Researcher: A loop phenylalanine sits among the helices of this site on a glycoside hydrolase family protein from Enterobacteriaceae.

The target sequence is MDIKTRLIDYEGSRAYQTRMGYFRNNKYYPYKDSEGLLTVGFGHKVLQGENFNNGITEIDAIRLLEKDIAIAENQLTKL

The starting minibinder, 68 residues long, is MPNPLEAALEAIEILAEENGSPEFHRILEEARKAYEESEGMSEAEQFRIARSALKQALREIEEREKAQ

Predicted structure:
């Protein structure tokens, strides 16, 4: 399976979110993943106190992804 | 969290398709190469590389917005 096919099948993919109506009008809106966790953008699990119900831009979604990866990277390197 | 290189690659591929610039295509090719080489990497290395690729893409977007 090539990378494009895997990305199309990915639950958090933009293609999936577009099909489901979670990505619309060039904005990402929150949705519940298969485990029932509130999610927005590229896999960002919405934290207590955050509110993305009005949608976020693609740039903001990518910034959230970079931030989430940075946090995970830091946690792994501080073991 | 999903595979960080796969997530980064999807985001960068979308940007490259929407922008079509040589800079985004270069970033995309670097991310694809990193993903193909990822089997031998630790989880920490995969996160670091994914973060680096996303930072390059975000910087390029900011520069394109300034040029508008």
């Amino acid at each position: 399976m090539d990378i494009k096919t895997r990305l199309i099948d990915y639950e958090g993919s933009r293609a999936y979110q577009t099909r489901m109506g979670y990505f619309r009008n060039n904005k990402y809106y929150p949705y519940k993943d298969s485990e029932g966790l509130l999610t927005v953008g590229f896999g960002h699990k919405v934290l207590q106190g955050e509110n993305f119900n009005n949608g976020i831009t693609e740039i903001d979604a990518i910034r959230l992804l970079e931030k989430d990866i940075a946090i995970a990277e830091n946690q792994l390197t501080k073991l | 969290m999903p595979n960080p290189l796969e997530a980064a690659l999807e985001a960068i591929e979308i940007l490259a398709e929407e922008n079509g610039s040589p800079e985004f295509h270069r970033i995309l090719e670097e991310a694809r190469k990193a993903y193909e080489e990822s089997e031998g990497m630790s989880e920490a290395e995969q996160f670091r590389i994914a973060r680096s690729a996303l930072k390059q893409a975000l910087r390029e977007i900011e520069e394109r917005e300034k040029a508008q």

Modeller: The structures and binding changes are all computed from modelled interfaces, not measured. Each design edits the best binder so far, which we call the reference.

Researcher: Would p.Tyr35Glu with p.Lys66Ala be expected to bind more weakly than the starting binder, or more strongly?

Modeller: Probably neither; roughly equal. In binder helix 2, Tyr35 rests against target Ile3 and hydrogen-bonds to target Arg6, while glutamate does neither, so those contacts seem dispensable. Binder position 66 has no lasting contact either way.

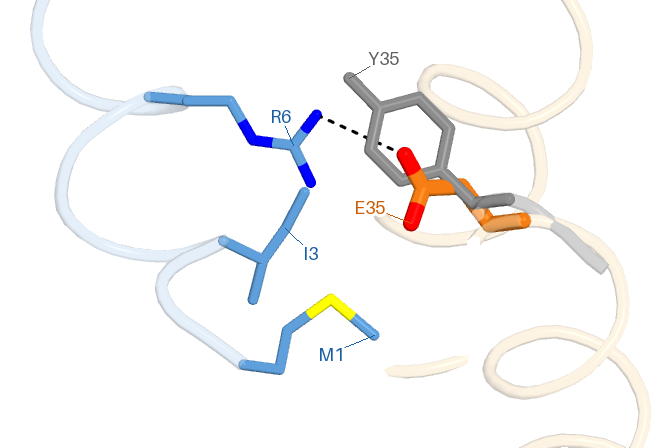
The edit p.Tyr35Glu near target Ile3 and Arg6, with the old side chain gray, the new one orange and target residues blue. The close-ups each come from a single predicted structure, whose polar contacts are dashed; the discussion ignores those that don't recur across predictions.

Researcher: With p.Glu13Tyr and p.Glu18Asp, would predicted binding suffer?

Modeller: No, it would hold steady. In binder helix 1, Tyr13 lies against target Lys4 as glutamate does. The shorter Asp18 keeps both the salt bridge to target Arg14 and the like-charge neighbour, target Glu58.

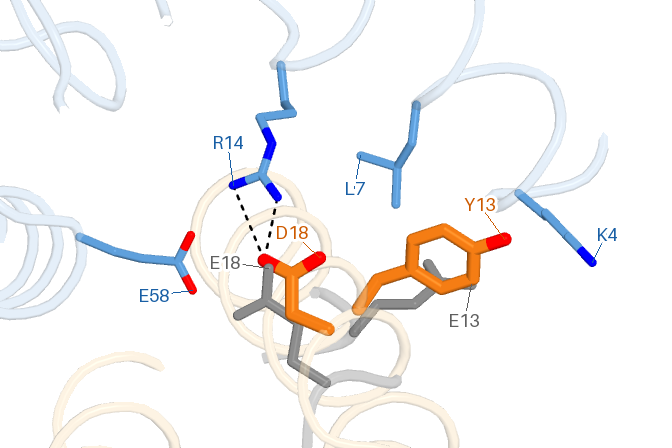
The edits p.Glu13Tyr and p.Glu18Asp with target Lys4, Arg14 and Glu58.

Researcher: Is p.Leu9Tyr with p.Arg48Lys predicted to bind more strongly?

Modeller: No, it appears comparable. Binder Tyr9 in helix 1 reaches target Leu7 as well as Ile3, while Lys48 in helix 3 touches target Glu73 without arginine's salt bridge. Gains and losses may cancel.

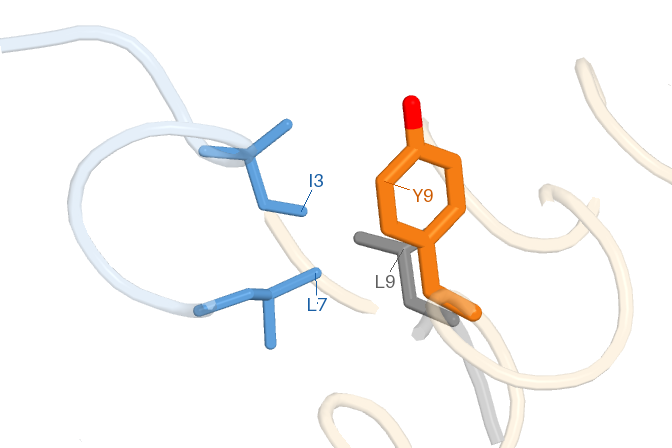
The edit p.Leu9Tyr with target Ile3 and Leu7.

Researcher: Would p.Ala11Tyr with p.Arg51Tyr be expected to weaken binding or strengthen it?

Modeller: Weaken it greatly, most likely, and the binder cannot be placed reliably. In the reference, its small Ala11 nestles against target Phe42 and Ile62, and its Arg51 forms salt bridges with target Glu66 and Glu73. A ring at position 11 may not fit, though the two effects cannot be separated.

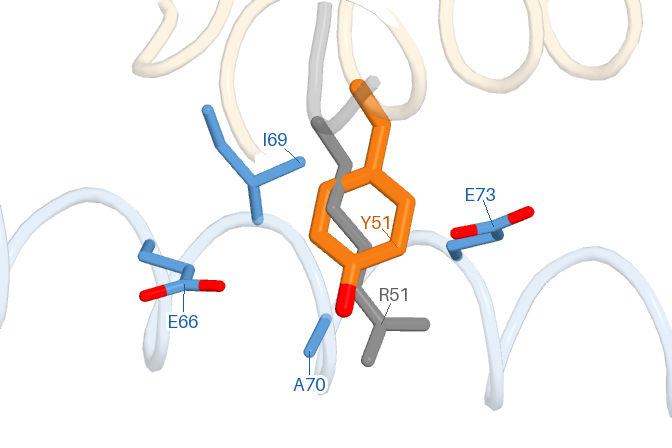
The edit p.Arg51Tyr with target Glu66, Ala70 and Glu73.

Researcher: If p.Glu6Asn and p.Arg51Glu were made, would modelled binding suffer?

Modeller: No, it would stay level. Binder position 6 trades its salt bridge with target Arg6 for contact with target Leu7. Binder Glu51 loses arginine's bridges and faces a like charge, yet lies against target Glu66, Ile69 and Ala70. Those bridges seem optional, which points to bulk as the previous design's problem.

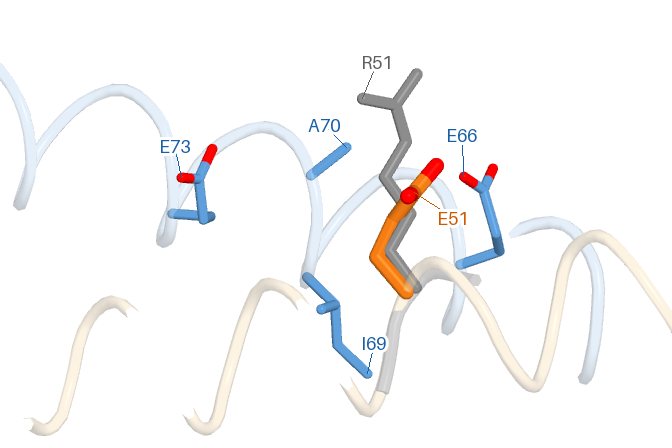
The edit p.Arg51Glu with target Glu66, Ile69, Ala70 and Glu73.

Researcher: Is p.Pro2Ser with p.Lys55Arg predicted to bind more tightly?

Modeller: No, it looks similar. The binder's opening loop loses proline's contact with target Tyr10, while its Arg55 adds a salt bridge to an existing contact with target Glu66.

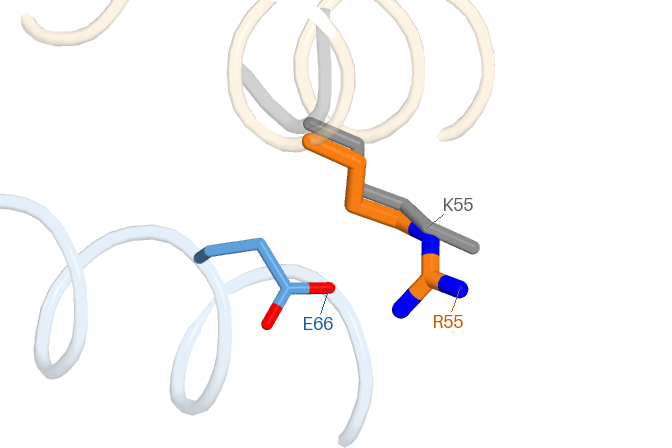
The edit p.Lys55Arg with target Glu66.

Researcher: Would p.Pro2Gln with p.Ala8Asp give weaker or stronger predicted binding?

Modeller: Much weaker, most likely, with no dependable bound arrangement. Binder Ala8 in helix 1 only grazes target Leu65, and a charge beside that hydrophobic residue could be costly. Since serine is tolerated in place of binder Pro2, I suspect the aspartate. The starting binder remains the reference.

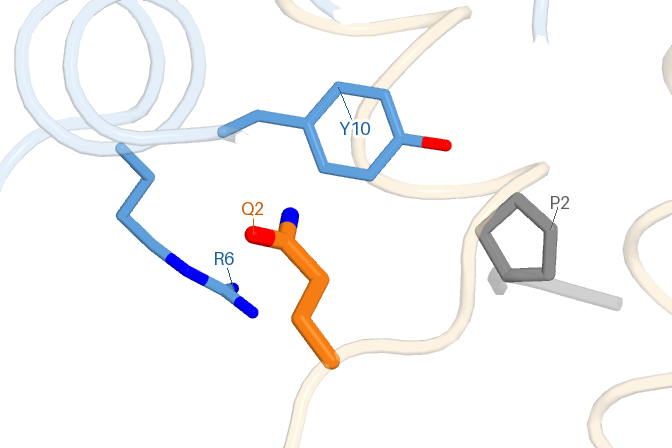
The edit p.Pro2Gln, laid onto the reference pose, with target Arg6 and Tyr10.

Researcher: With p.Ala44Arg and p.Phe47Leu, would computed binding suffer?

Modeller: No, it would improve, and this design becomes the reference. In binder helix 3, the long Arg44 keeps alanine's contact with target Leu76 and extends to Thr77. Binder Leu47 covers target Ile69, Ala72 and Glu73, though here it lacks phenylalanine's reach to Leu76. Added reach or an easier aliphatic fit could explain the gain.

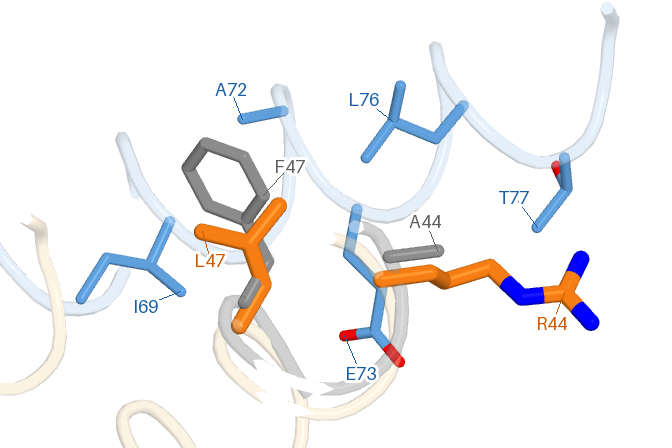
The edits p.Ala44Arg and p.Phe47Leu with target Ile69, Ala72, Leu76 and Thr77.

Researcher: Is p.Asn3Ser with p.Ile61Leu predicted to bind more strongly?

Modeller: Yes, it appears to, so both edits carry forward. Binder loop position 3 has no persistent contact before or after, and Leu61 in helix 3 meets target Ile59 as isoleucine does. The contacts do not explain this gain.

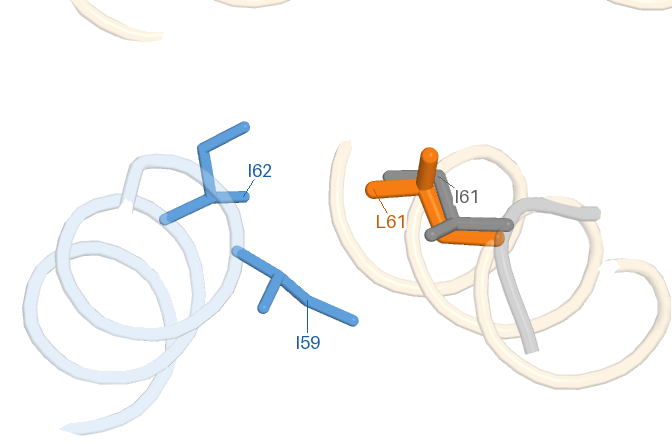
The edit p.Ile61Leu with target Ile59 and Ile62.

Researcher: Would p.Glu13Asp with p.Leu15Ala be expected to bind more weakly than this reference, or more strongly?

Modeller: Far more weakly, most likely, and the binder shifts. Its Leu15 lies against target Glu58 and Ile62, whereas alanine just brushes Glu58. Binder Asp13 gains contact with target Lys4, but that apparently cannot offset the lost hydrophobic cover.

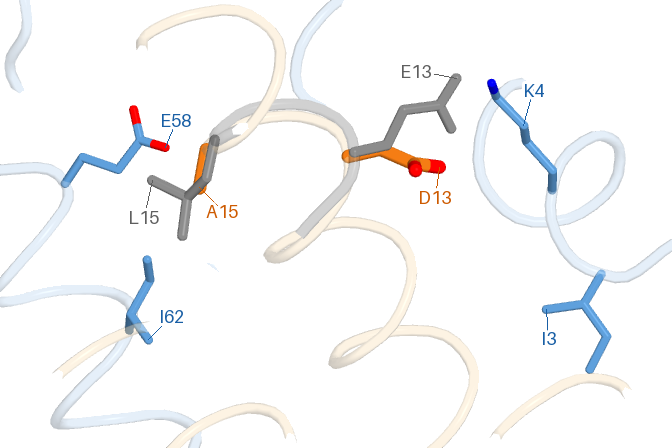
The edits p.Glu13Asp and p.Leu15Ala with target Lys4, Glu58 and Ile62.

Researcher: If p.Lys55Glu and p.Leu58Met were made, would predicted binding suffer?

Modeller: Yes, it would. In binder helix 3, Glu55 hardly reaches lysine's partner, target Glu66, and binder Arg51 loses its bridge there too. Binder Met58 keeps target Ile62 and Glu66 but loses Arg63. Charge repulsion and looser packing may both contribute.

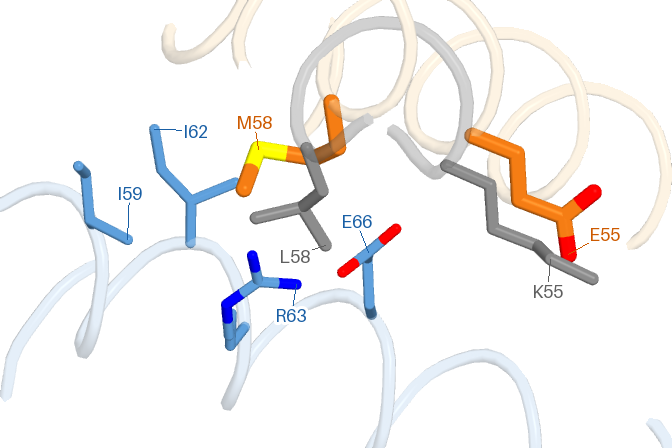
The edits p.Lys55Glu and p.Leu58Met with target Ile62, Arg63 and Glu66.

Researcher: Is p.Leu15Lys with p.Tyr35Ile predicted to strengthen binding?

Modeller: No, it appears far weaker, with no trustworthy placement. Binder Tyr35 only skims target Arg6 in this reference, and glutamate there is tolerated earlier. The likelier cause is a charge replacing binder Leu15 against hydrophobic target Ile62.

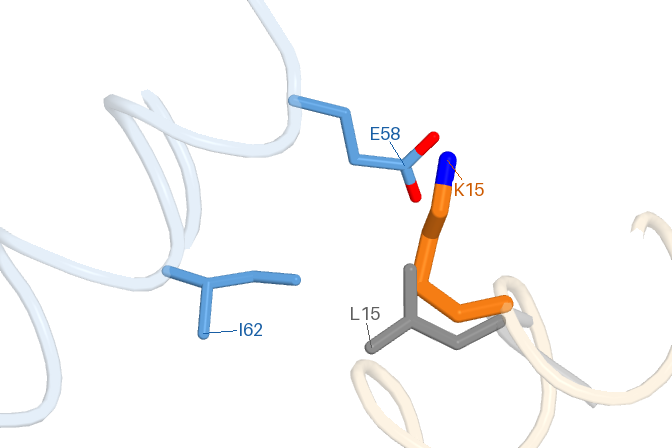
The edit p.Leu15Lys with target Glu58 and Ile62.

Researcher: Would p.Ile14Trp with p.Ala31Leu make modelled binding weaker or stronger?

Modeller: Stronger, most likely, giving a new reference. Binder Trp14 keeps target Arg14 and exchanges Phe42 for Lys4; a broad aromatic ring may suit those long, positive side chains. Binder Glu10 picks up target Phe42, and binder Glu13 gains a hydrogen bond to the backbone of target Ile3. Binder Leu31 has no regular target contact but might help through the fold, so neither edit takes sole credit.

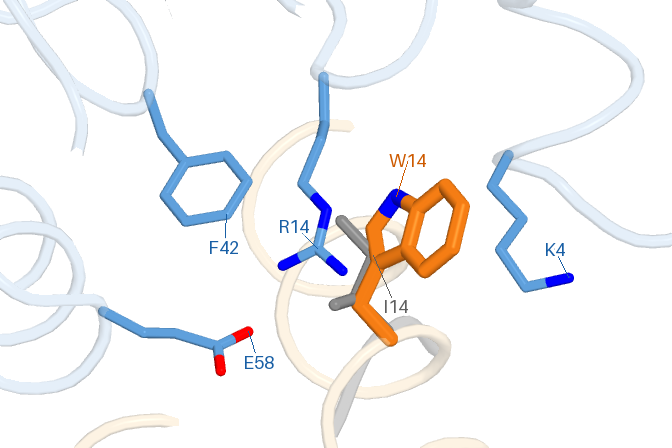
The edit p.Ile14Trp with target Lys4, Arg14 and Phe42.

Researcher: With p.Met1Trp and p.Glu65Met, would predicted binding suffer?

Modeller: Yes, severely, and the binder's position becomes uncertain. In the reference, its Met1 backbone hydrogen-bonds to target Tyr10, while its Glu65 scarcely meets target Ile59 and Arg63. A bulky first residue might disturb that bond, but the cause is unresolved.

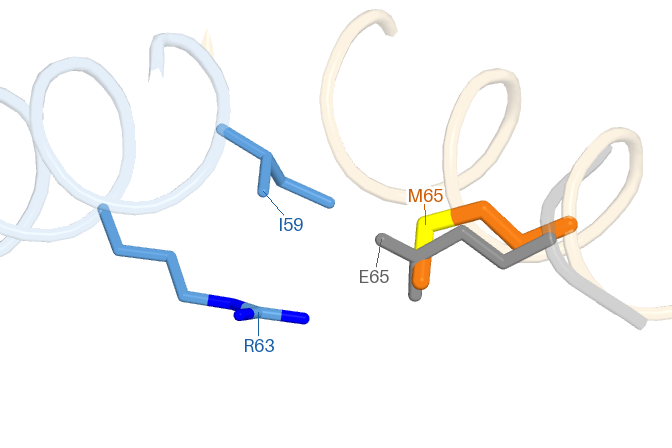
The edit p.Glu65Met, laid onto the reference pose, with target Ile59 and Arg63.

Researcher: Is p.Glu18Arg with p.Leu47Pro predicted to bind more strongly?

Modeller: No, it appears to bind much more weakly, and the binder moves. Its position 18 loses the salt bridge to target Arg14, and position 47 leaves the target patch from Ile69 to Leu76. Arginine probably repels the former partner, while proline may distort helix 3.

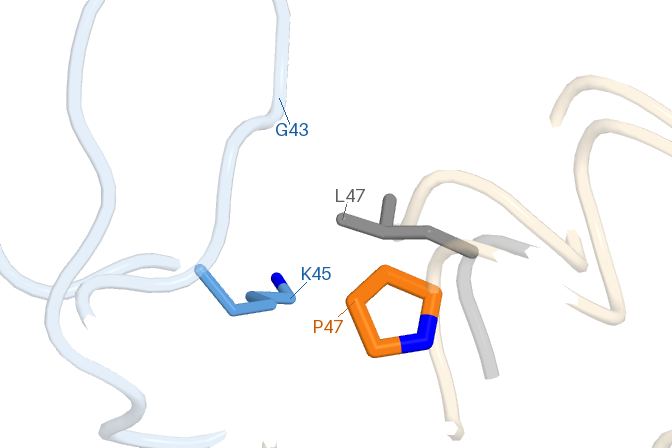
The edit p.Leu47Pro, with the old binder laid onto the new pose, near target Gly43 and Lys45.

Researcher: Would p.Met1Ser with p.Glu17Asp be expected to loosen binding or tighten it?

Modeller: Loosen it considerably, most likely. Binder Ser1 loses the backbone hydrogen bond to target Tyr10. In helix 1, Asp17 lacks glutamate's salt bridge to target Lys4, plausibly because it is one carbon shorter. Either loss could matter.

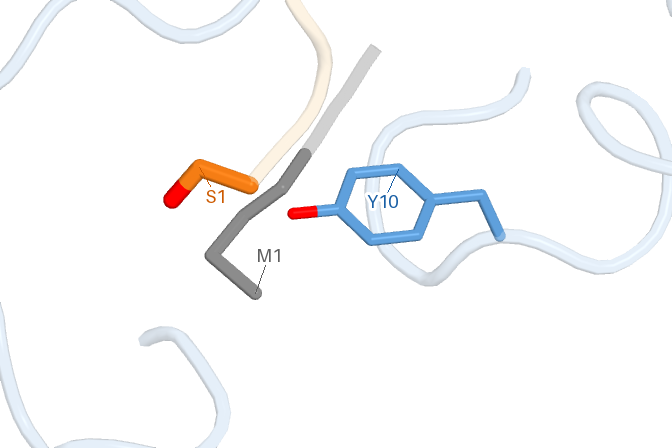
The edit p.Met1Ser with target Tyr10.

Researcher: If p.Pro2Phe and p.Leu47Tyr were made, would computed binding suffer?

Modeller: Yes, greatly. Binder Phe2 meets target Arg6 instead of Leu7 and Tyr10, and binder Glu10 loses target Ser13. Binder Tyr47 retains leucine's partners, so a disturbed opening loop is a plausible cause, though the ring at 47 may also fit less well.

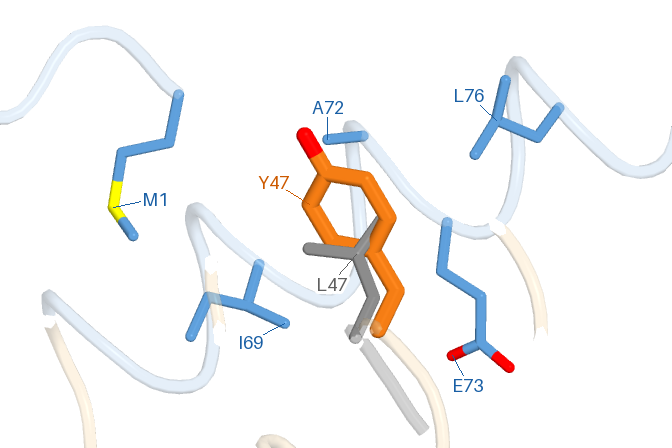
The edit p.Leu47Tyr with target Ile69, Ala72, Glu73 and Leu76.

Researcher: Which design is best overall?

Modeller: The one carrying p.Asn3Ser, p.Ile14Trp, p.Ala31Leu, p.Ala44Arg, p.Phe47Leu and p.Ile61Leu. It is predicted to bind far better than the start, with a confidently modelled interface.

Its sequence is MPSPLEAALEAIEWLAEENGSPEFHRILEELRKAYEESEGMSEREQLRIARSALKQALRELEEREKAQ

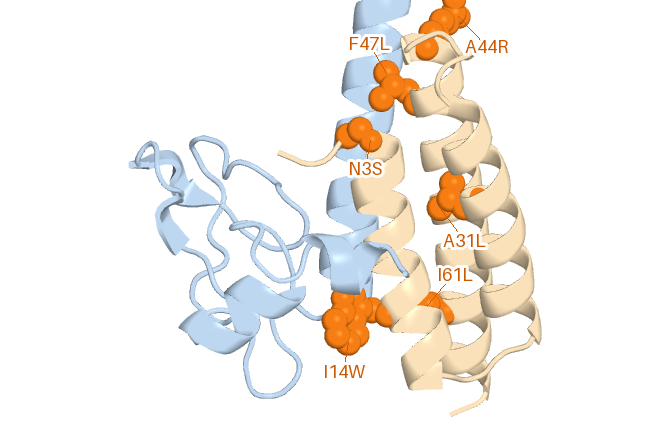
The final complex, with the target pale blue, the binder pale orange and side chains that differ from the start as orange spheres.

Researcher: What does this target want from a binder?

Modeller: The predictions favor binder helices 1 and 3 covering its hydrophobic residues. That means small Ala7 and Ala11 against target Leu65 and Phe42, and leucines at binder positions 15, 47, 54, 58 and 61 along the target helix from Ile59 to Leu76.

Around these, they favor aromatic binder Trp14 against target Lys4 and Arg14, binder Glu17 and Glu18 pairing with those same charges, and a long binder Arg44 reaching target Thr77. They also favor a positive residue at binder position 55 facing target Glu66, and binder Met1 and Pro2 beside target Tyr10.

In the binder, they argue against bulk at 11, charge at 8, a small or charged residue at 15, a shortened acid at 17, reversed charges at 18 or 55, proline in helix 3 and large rings in the opening loop. Because the edits come in pairs, each single-position preference remains an inference.